# Editing a minibinder against NTP pyrophosphatase

The binder covers a mostly helical surface of NTP pyrophosphatase, a non-canonical NTP hydrolase. This surface runs from a hydrophobic patch of tryptophan, methionine and isoleucine, along a helix rich in glutamates, to a loop bearing arginines.

Target sequence: MSLDAVLHEVRGERERQDAKWGPQAHDPATWLMILAEEVGEANQAAFEHLHPTFDKRAVTRGRRPLSEYRDELIQVAAVAVAAIEALDRQSS

Starting minibinder, 93 residues: GSERRLREIEEVAEEIIEEKPSKTLEDVIRILHNELMVFPVFLYELAKMVEGVDVSKMSPEELAEKLTAKMPPQIKEIAKAILKAMVAVKKAN

This is the structural model for those sequences.
């Protein structure tokens, strides 16, 4: 997968976010909370692939495929882009 | 992603609520961070909201709803589930 193809997926996710919630204006602390939660989702997805027997809840769900981690990373990137766009609007 | 994440957070939060006499706010933070990788900055911001609130006059559900009324939709339900547990623990202690 090329860099251009990955960036296209990130753009697609940004468009999905705008369609679902409209343009968003939040202060930087609020964007930090949104980003932190999205990174937490990515970390959990990776962890449940790497350590599927870590805890009794994980065992009943089985090993998470890396495709789910990849999807969470696209979402992390899209949130970072949205936060940058919001910062740029505030500085103009 | 988000639906699974919310369900898992709700399950852990409900377990904490069932054991609330033995739990502190620091326990809620530690458990959610260690088991579900909810980041500390997220949890400390919520804990700060609970520390500033009189928990004696409203149920955990009512307070969580009030505290999250203006939160962004991306995090509102997750925050509500966590705040219910934090309020319940604070009321019990």
């Amino acid at each position: 997968m090329s860099l251009d193809a990955v960036l296209h997926e990130v753009r697609g996710e940004r468009e999905r976010q705008d369609a679902k919630w409209g343009p968003q204006a939040h202060d930087p602390a609020t964007w930090l909370m949104i980003l932190a939660e999205e990174v937490g989702e990515a970390n959990q997805a990776a962890f449940e692939h790497l350590h599927p027997t870590f805890d009794k809840r994980a065992v009943t769900r089985g090993r998470r495929p890396l495709s789910e981690y990849r999807d969470e990373l696209i979402q992390v990137a899209a949130v970072a882009v949205a936060a940058i766009e919001a910062l740029d609007r505030q500085s103009s | 992603g988000s639906e699974r994440r919310l369900r898992e957070i709700e399950e852990v939060a409900e377990e904490i609520i069932e054991e609330k006499p033995s739990k502190t706010l620091e326990d809620v933070i530690r458990i959610l961070h260690n088991e579900l990788m909810v980041f500390p900055v997220f949890l400390y911001e919520l804990a700060k909201m609970v520390e500033g609130v009189d928990v004696s006059k409203m149920s955990p559900e009512e307070l969580a709803e009030k505290l999250t009324a203006k939160m962004p939709p991306q995090i509102k339900e997750i925050a509500k589930a966590i705040l219910k547990a934090m309020v319940a623990v604070k009321k019990a202690n």

The structures, and the verdict on whether an edit helps, hurts or leaves binding alone, come from computation rather than measurement. Each candidate is made from and compared with the baseline, the best design up to that point.

## 1. What does Lys57Glu do to the starting binder?

Predicted affinity stays about the same. Neither side chain makes a lasting contact with the target from this binder loop, which probably explains why reversing the charge matters so little. The starting design remains the baseline.

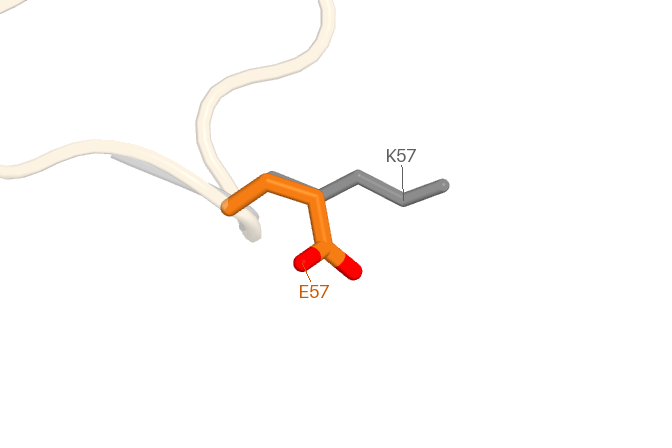
Lys57Glu is shown with the old side chain gray and the new one orange; target residues, blue in close-ups, are too distant to appear here. Only one of the repeated predictions is pictured each time, with dashes for its possible hydrogen bonds; the text follows the consensus of the predictions, so the two can differ.

## 2. How does the binder respond to Arg5Lys with Gln74Glu?

The predicted effect is strongly negative. In the baseline, Arg5 on the binder's first helix forms a salt bridge with target Glu37, lies against Glu41 and hydrogen-bonds to Gln44. The binder's loop residue Gln74 rests on target Trp21 and Ile34 and hydrogen-bonds to Gln24. The candidate cannot be placed reliably on the target, and this pair alone does not show which edit is responsible.

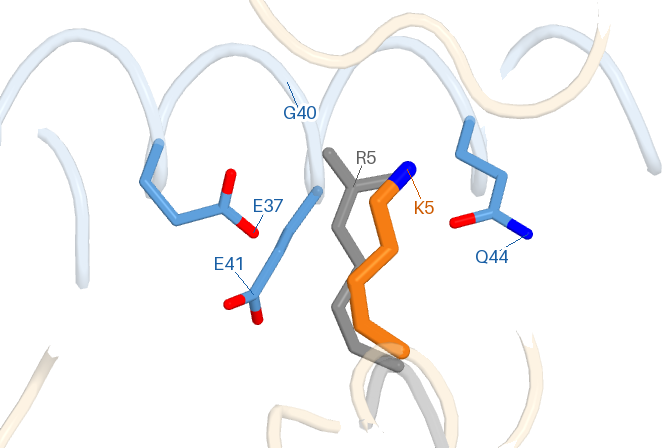
Arg5Lys, laid onto the baseline pose, is shown with target Glu37, Gly40, Glu41 and Gln44.

## 3. Does Gly1Ser make a difference?

The predicted effect is neutral. Glycine at the binder's tip only grazes target Glu41, whereas serine hydrogen-bonds to Glu41 and Glu72. Elsewhere, binder Gln74 loses contact with target Ile34. Bonds from a mobile chain end may be worth little, and the edit is not kept.

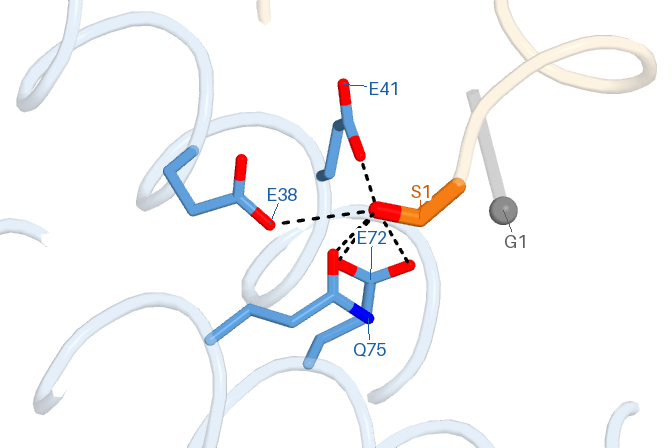
Gly1Ser is shown with target Glu38, Glu41, Glu72 and Gln75.

## 4. What follows from Pro21Gly and Lys23Leu?

Predicted affinity falls sharply. Neither original loop residue holds a steady contact with the target, yet the candidate has no dependable bound arrangement. Contacts do not explain this; a flexible glycine or an exposed leucine might unsettle the binder's own fold.

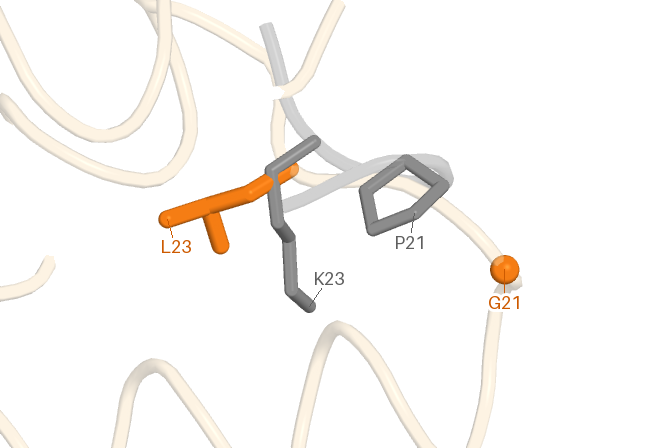
Pro21Gly and Lys23Leu are laid onto the baseline pose, with no target residue near enough to draw.

## 5. What does Arg5Lys do alone?

Predicted affinity again falls steeply, and the binder's placement is uncertain. This edit therefore does harm without Gln74Glu. Lysine keeps the positive charge but lacks arginine's broad guanidinium group, which seems better suited to engaging target Glu37 and Gln44 together.

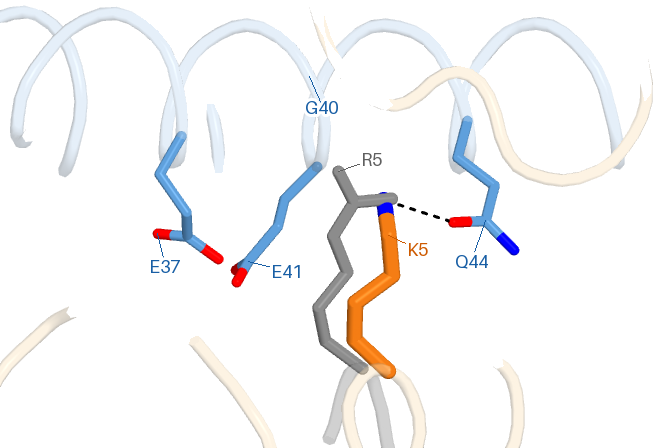
Arg5Lys appears beside target Glu37, Gly40, Glu41 and Gln44.

## 6. And Arg5Ala?

It has a large negative predicted effect. Alanine can supply neither the salt bridge to target Glu37 nor the hydrogen bond to Gln44, and no trustworthy complex emerges. The baseline keeps Arg5, which looks like an anchor.

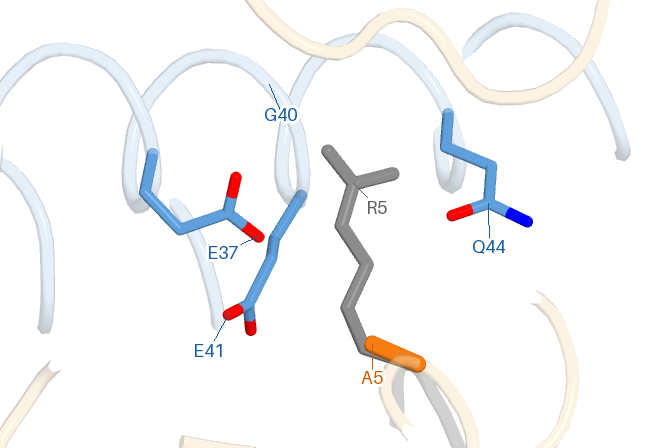
Arg5Ala, laid onto the baseline pose, is shown with target Glu37, Gly40, Glu41 and Gln44.

## 7. How does Met37Asn fare?

Predicted affinity holds roughly level. Methionine in this binder loop lies across target Asn43, Gln44 and Phe47. Asparagine still touches Asn43 and hydrogen-bonds to Gln44, while binder Arg5 and Glu8 lose their bonds to that glutamine. The exchange appears even, and methionine stays.

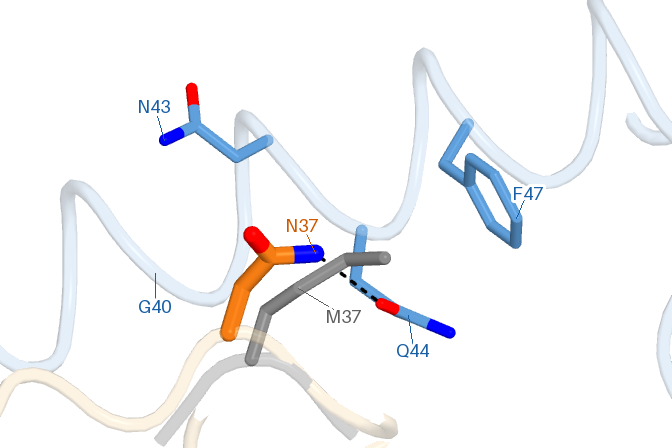
Met37Asn is shown with target Gly40, Asn43, Gln44 and Phe47.

## 8. What happens with Ile9Leu and Ile78Pro?

Together they have a neutral predicted effect. Binder position 9, in the first helix, only brushes target Glu37 with either side chain. Proline in the fifth helix gives up Ile78's contact with Glu37, while binder Arg5 gains one with target Gly40. The isoleucine apparently adds little against this acidic neighbour. Neither edit is retained.

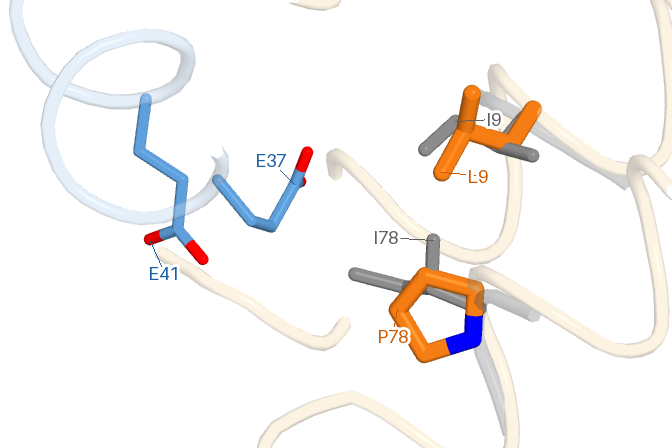
Ile78Pro and Ile9Leu are shown with target Glu37 and Glu41.

## 9. What does Ile78Tyr change?

Predicted affinity hardly moves. Tyrosine keeps the contact with target Glu37 and adds a hydrogen bond to Glu41. That bond may merely replace one that the glutamate makes with water. The starting design is still the baseline.

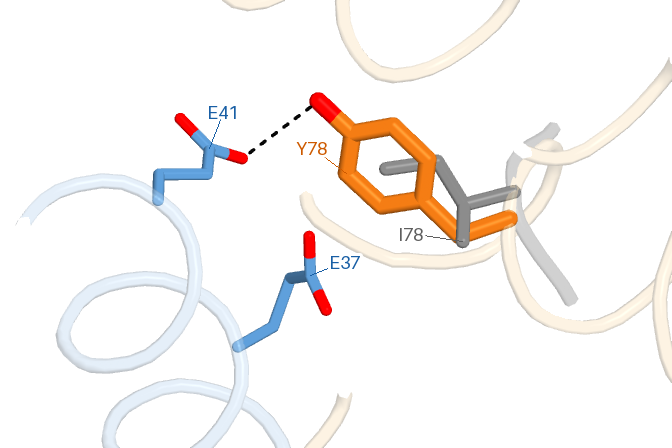
Ile78Tyr appears beside target Glu37 and Glu41.

## 10. How do Arg4Tyr and Gln74Tyr act together?

Their predicted effect is negative. Arg4, on the binder's first helix, forms salt bridges with target Glu48 and Glu68, which tyrosine cannot make. The other edit puts a bulkier group where binder Gln74 meets target Trp21, Gln24 and Ile34. The candidate's position on the target is doubtful, and neither edit can be singled out.

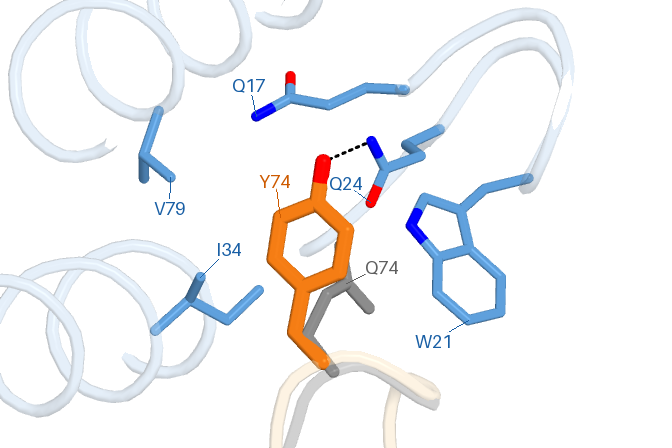
Gln74Tyr is shown with target Gln17, Trp21, Gln24, Ile34 and Val79.

## 11. What comes of reversing a charge with Arg4Glu?

Predicted affinity is essentially unchanged. Arginine pairs with target Glu48 and Glu68 but also sits near the like charges of Arg61 and Arg64. Glutamate pairs with Arg61 instead, and binder Gln74 loses touch with target Ile34. This mixed patch seems to accept either charge, and Arg4 stays.

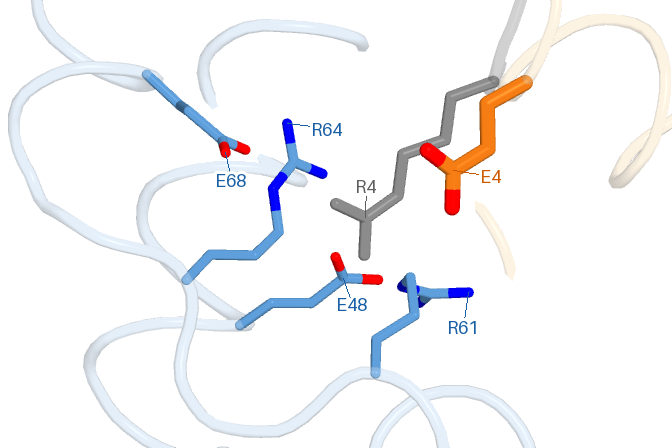
Arg4Glu is shown among target Glu48, Arg61, Arg64 and Glu68.

## 12. How does Ile78Lys fare?

Predicted affinity rises. Isoleucine simply lies against target Glu37, while lysine keeps that contact and forms salt bridges with Glu37 and Glu41. Since proline and tyrosine bring no gain here, the complementary charge is the likely reason.

Elsewhere, binder Ser2 gains a backbone hydrogen bond to target Glu41, binder Arg4 loses its bridge to target Glu68, and binder Gln74 leaves target Ile34. This candidate becomes the baseline.

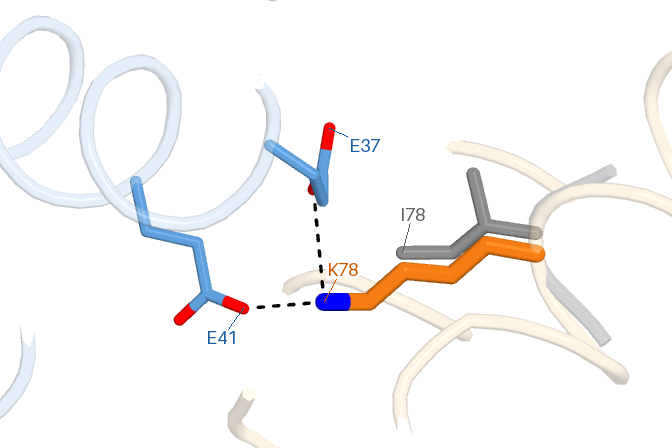
Ile78Lys is shown with target Glu37 and Glu41.

## 13. What happens with Phe39Glu and Ala79Ser?

The predicted effect is strongly positive. The binder's loop residue Phe39 lies over target Val39, Gly40 and Asn43, whereas glutamate rests against Ala36 and Val39 without forming a salt bridge. In the fifth helix, Ala79 has no steady partner, and serine just reaches target Met33. Binder Gln74 regains target Ile34, while binder Arg4 and Val41 no longer rest against target Arg64 and Leu32, respectively.

Removing a rigid ring may let the binder settle better along the target helix, but neither edit is tested alone. Both enter the baseline.

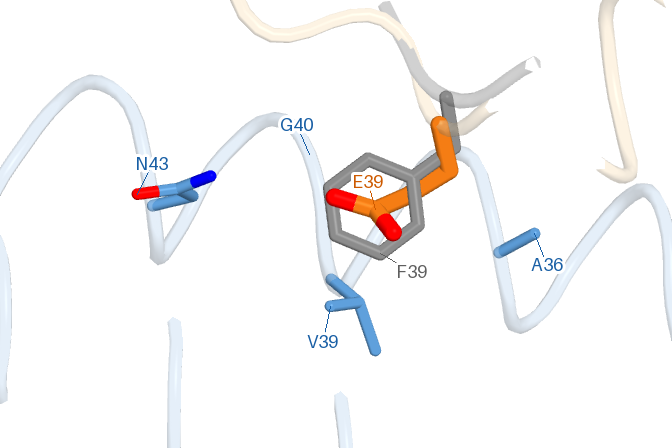
Phe39Glu is shown with target Ala36, Val39, Gly40 and Asn43.

## 14. What does Leu46Trp do?

Predicted affinity falls a long way. Leucine in the binder's third helix touches target Met33, whereas tryptophan finds no stable contact. Binder Ile75 also shifts from target Met33 to Glu37. The large ring probably disrupts the hydrophobic fit around the methionine, and Leu46 stays.

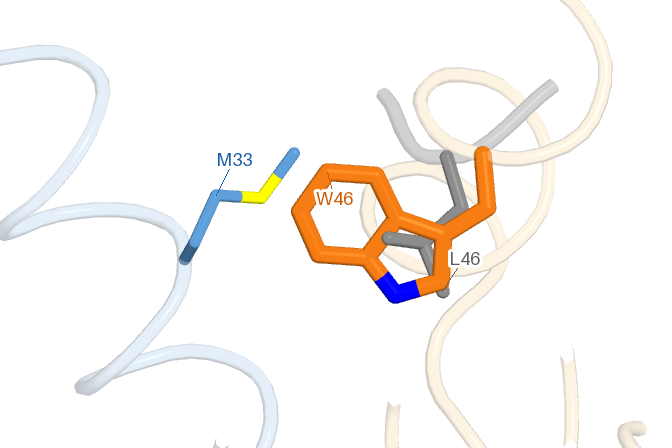
Leu46Trp appears beside target Met33.

## 15. What about Glu39Tyr with Gln74Asn?

This pair has a strongly negative predicted effect. Tyrosine leaves target Ala36, lies over Val39 and Gly40 and hydrogen-bonds to Asn43, a footprint much like the earlier phenylalanine's. The shorter Asn74 keeps the bond to target Gln24 but no longer reaches Trp21 or Ile34. Either the restored ring or the lost hydrophobic contact could be responsible, and both edits are dropped.

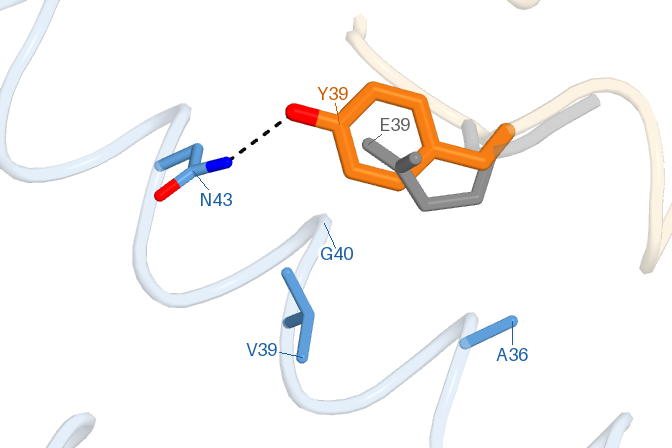
Glu39Tyr is shown with target Ala36, Val39, Gly40 and Asn43.

## 16. How does the binder respond to Glu39Arg?

Predicted affinity stays about level. Arginine keeps the contacts with target Ala36 and Val39, adds Gly40 and hydrogen-bonds to Asn43. Negative charge therefore seems unnecessary at binder position 39, where a flexible, non-aromatic chain may matter more. The baseline keeps glutamate.

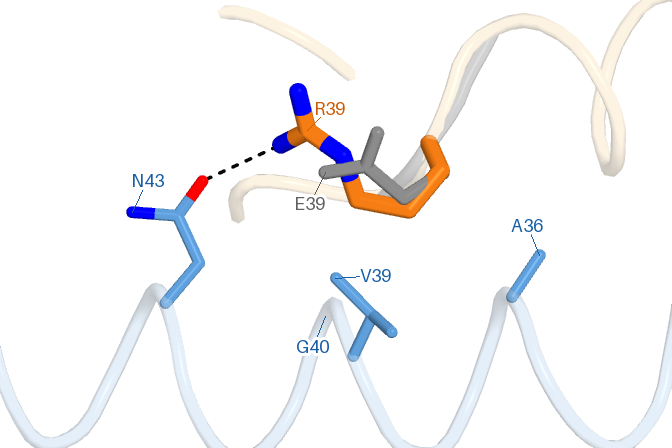
Glu39Arg appears with target Ala36, Val39, Gly40 and Asn43.

## 17. What follows from Arg5Lys with Gln74Met?

Predicted affinity falls markedly. Lysine touches target Glu41 and hydrogen-bonds to Gln44, but the salt bridge to Glu37 is gone. Methionine lies against target Trp21, Gln24 and Ile34 without glutamine's hydrogen bond. The earlier result for Arg5Lys alone makes it the likelier cause, though Gln74Met may contribute.

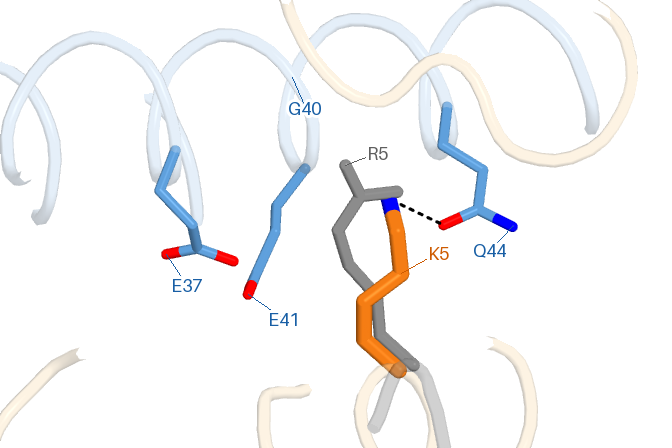
Arg5Lys is shown with target Glu37, Gly40, Glu41 and Gln44.

## 18. How do Pro72His and Gln74Tyr act together?

The predicted effect is neutral. In this binder loop, histidine keeps proline's contacts with target His26 and Ile34, exchanges Thr30 for Trp21 and hydrogen-bonds to Gln24. Tyrosine stays against target Trp21 and Ile34, reaches Glu37 and hydrogen-bonds to Glu38 instead of Gln24. Histidine may be taking over glutamine's bond, but the added contacts bring no clear gain, and the baseline stands.

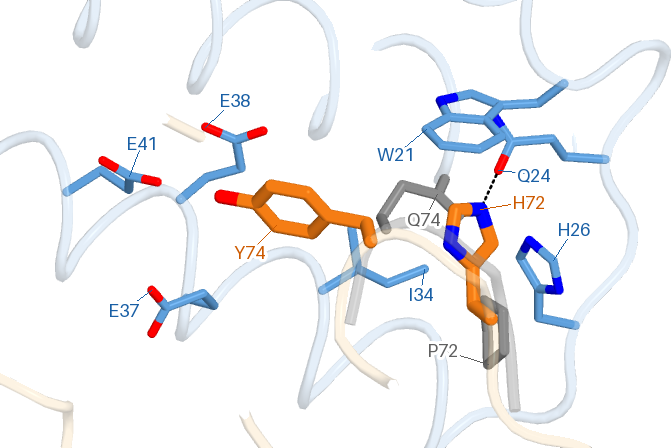
Pro72His and Gln74Tyr are shown with target Trp21, Gln24, His26, Ile34, Glu37 and Glu38.

## Which design comes out best?

Candidate 13 does, carrying Phe39Glu, Ile78Lys and Ala79Ser. Its predicted affinity is far above the starting design's, and its interface is modelled with confidence.

Final sequence: GSERRLREIEEVAEEIIEEKPSKTLEDVIRILHNELMVEPVFLYELAKMVEGVDVSKMSPEELAEKLTAKMPPQIKEKSKAILKAMVAVKKAN

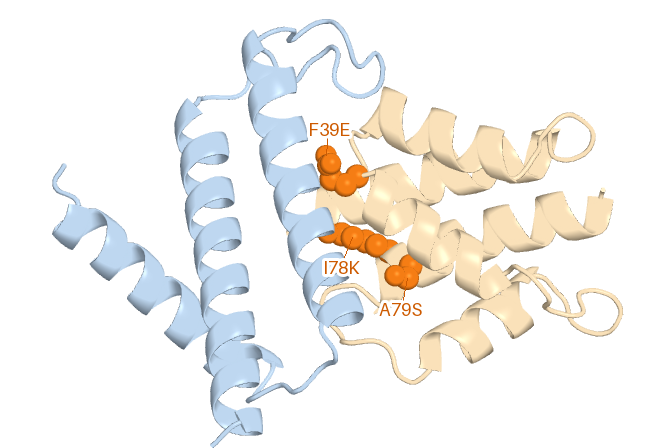
The final complex shows the target in pale blue and the binder in pale orange, with side chains that differ from the start as orange spheres.

## What does this target want from a binder?

The predictions favor positive charge facing target Glu37 and Glu41: specifically arginine at binder position 5, and lysine at 78. Around target Met33 and Ile34, they favor the hydrophobic fit of binder Phe42, Leu46 and Ile75. Binder position 74 seems to need enough length to reach target Trp21, with a hydrogen bond to target Gln24 supplied from there or nearby. At binder position 39, flexible glutamate and arginine do about equally well, both with Ser79 present, and position 4 accepts either charge.

The predictions argue against replacing binder Arg5, putting tryptophan at 46, or combining Pro21Gly with Lys23Leu, even though that loop lies away from the interface. More tentatively, they also disfavor an aromatic ring at binder position 39.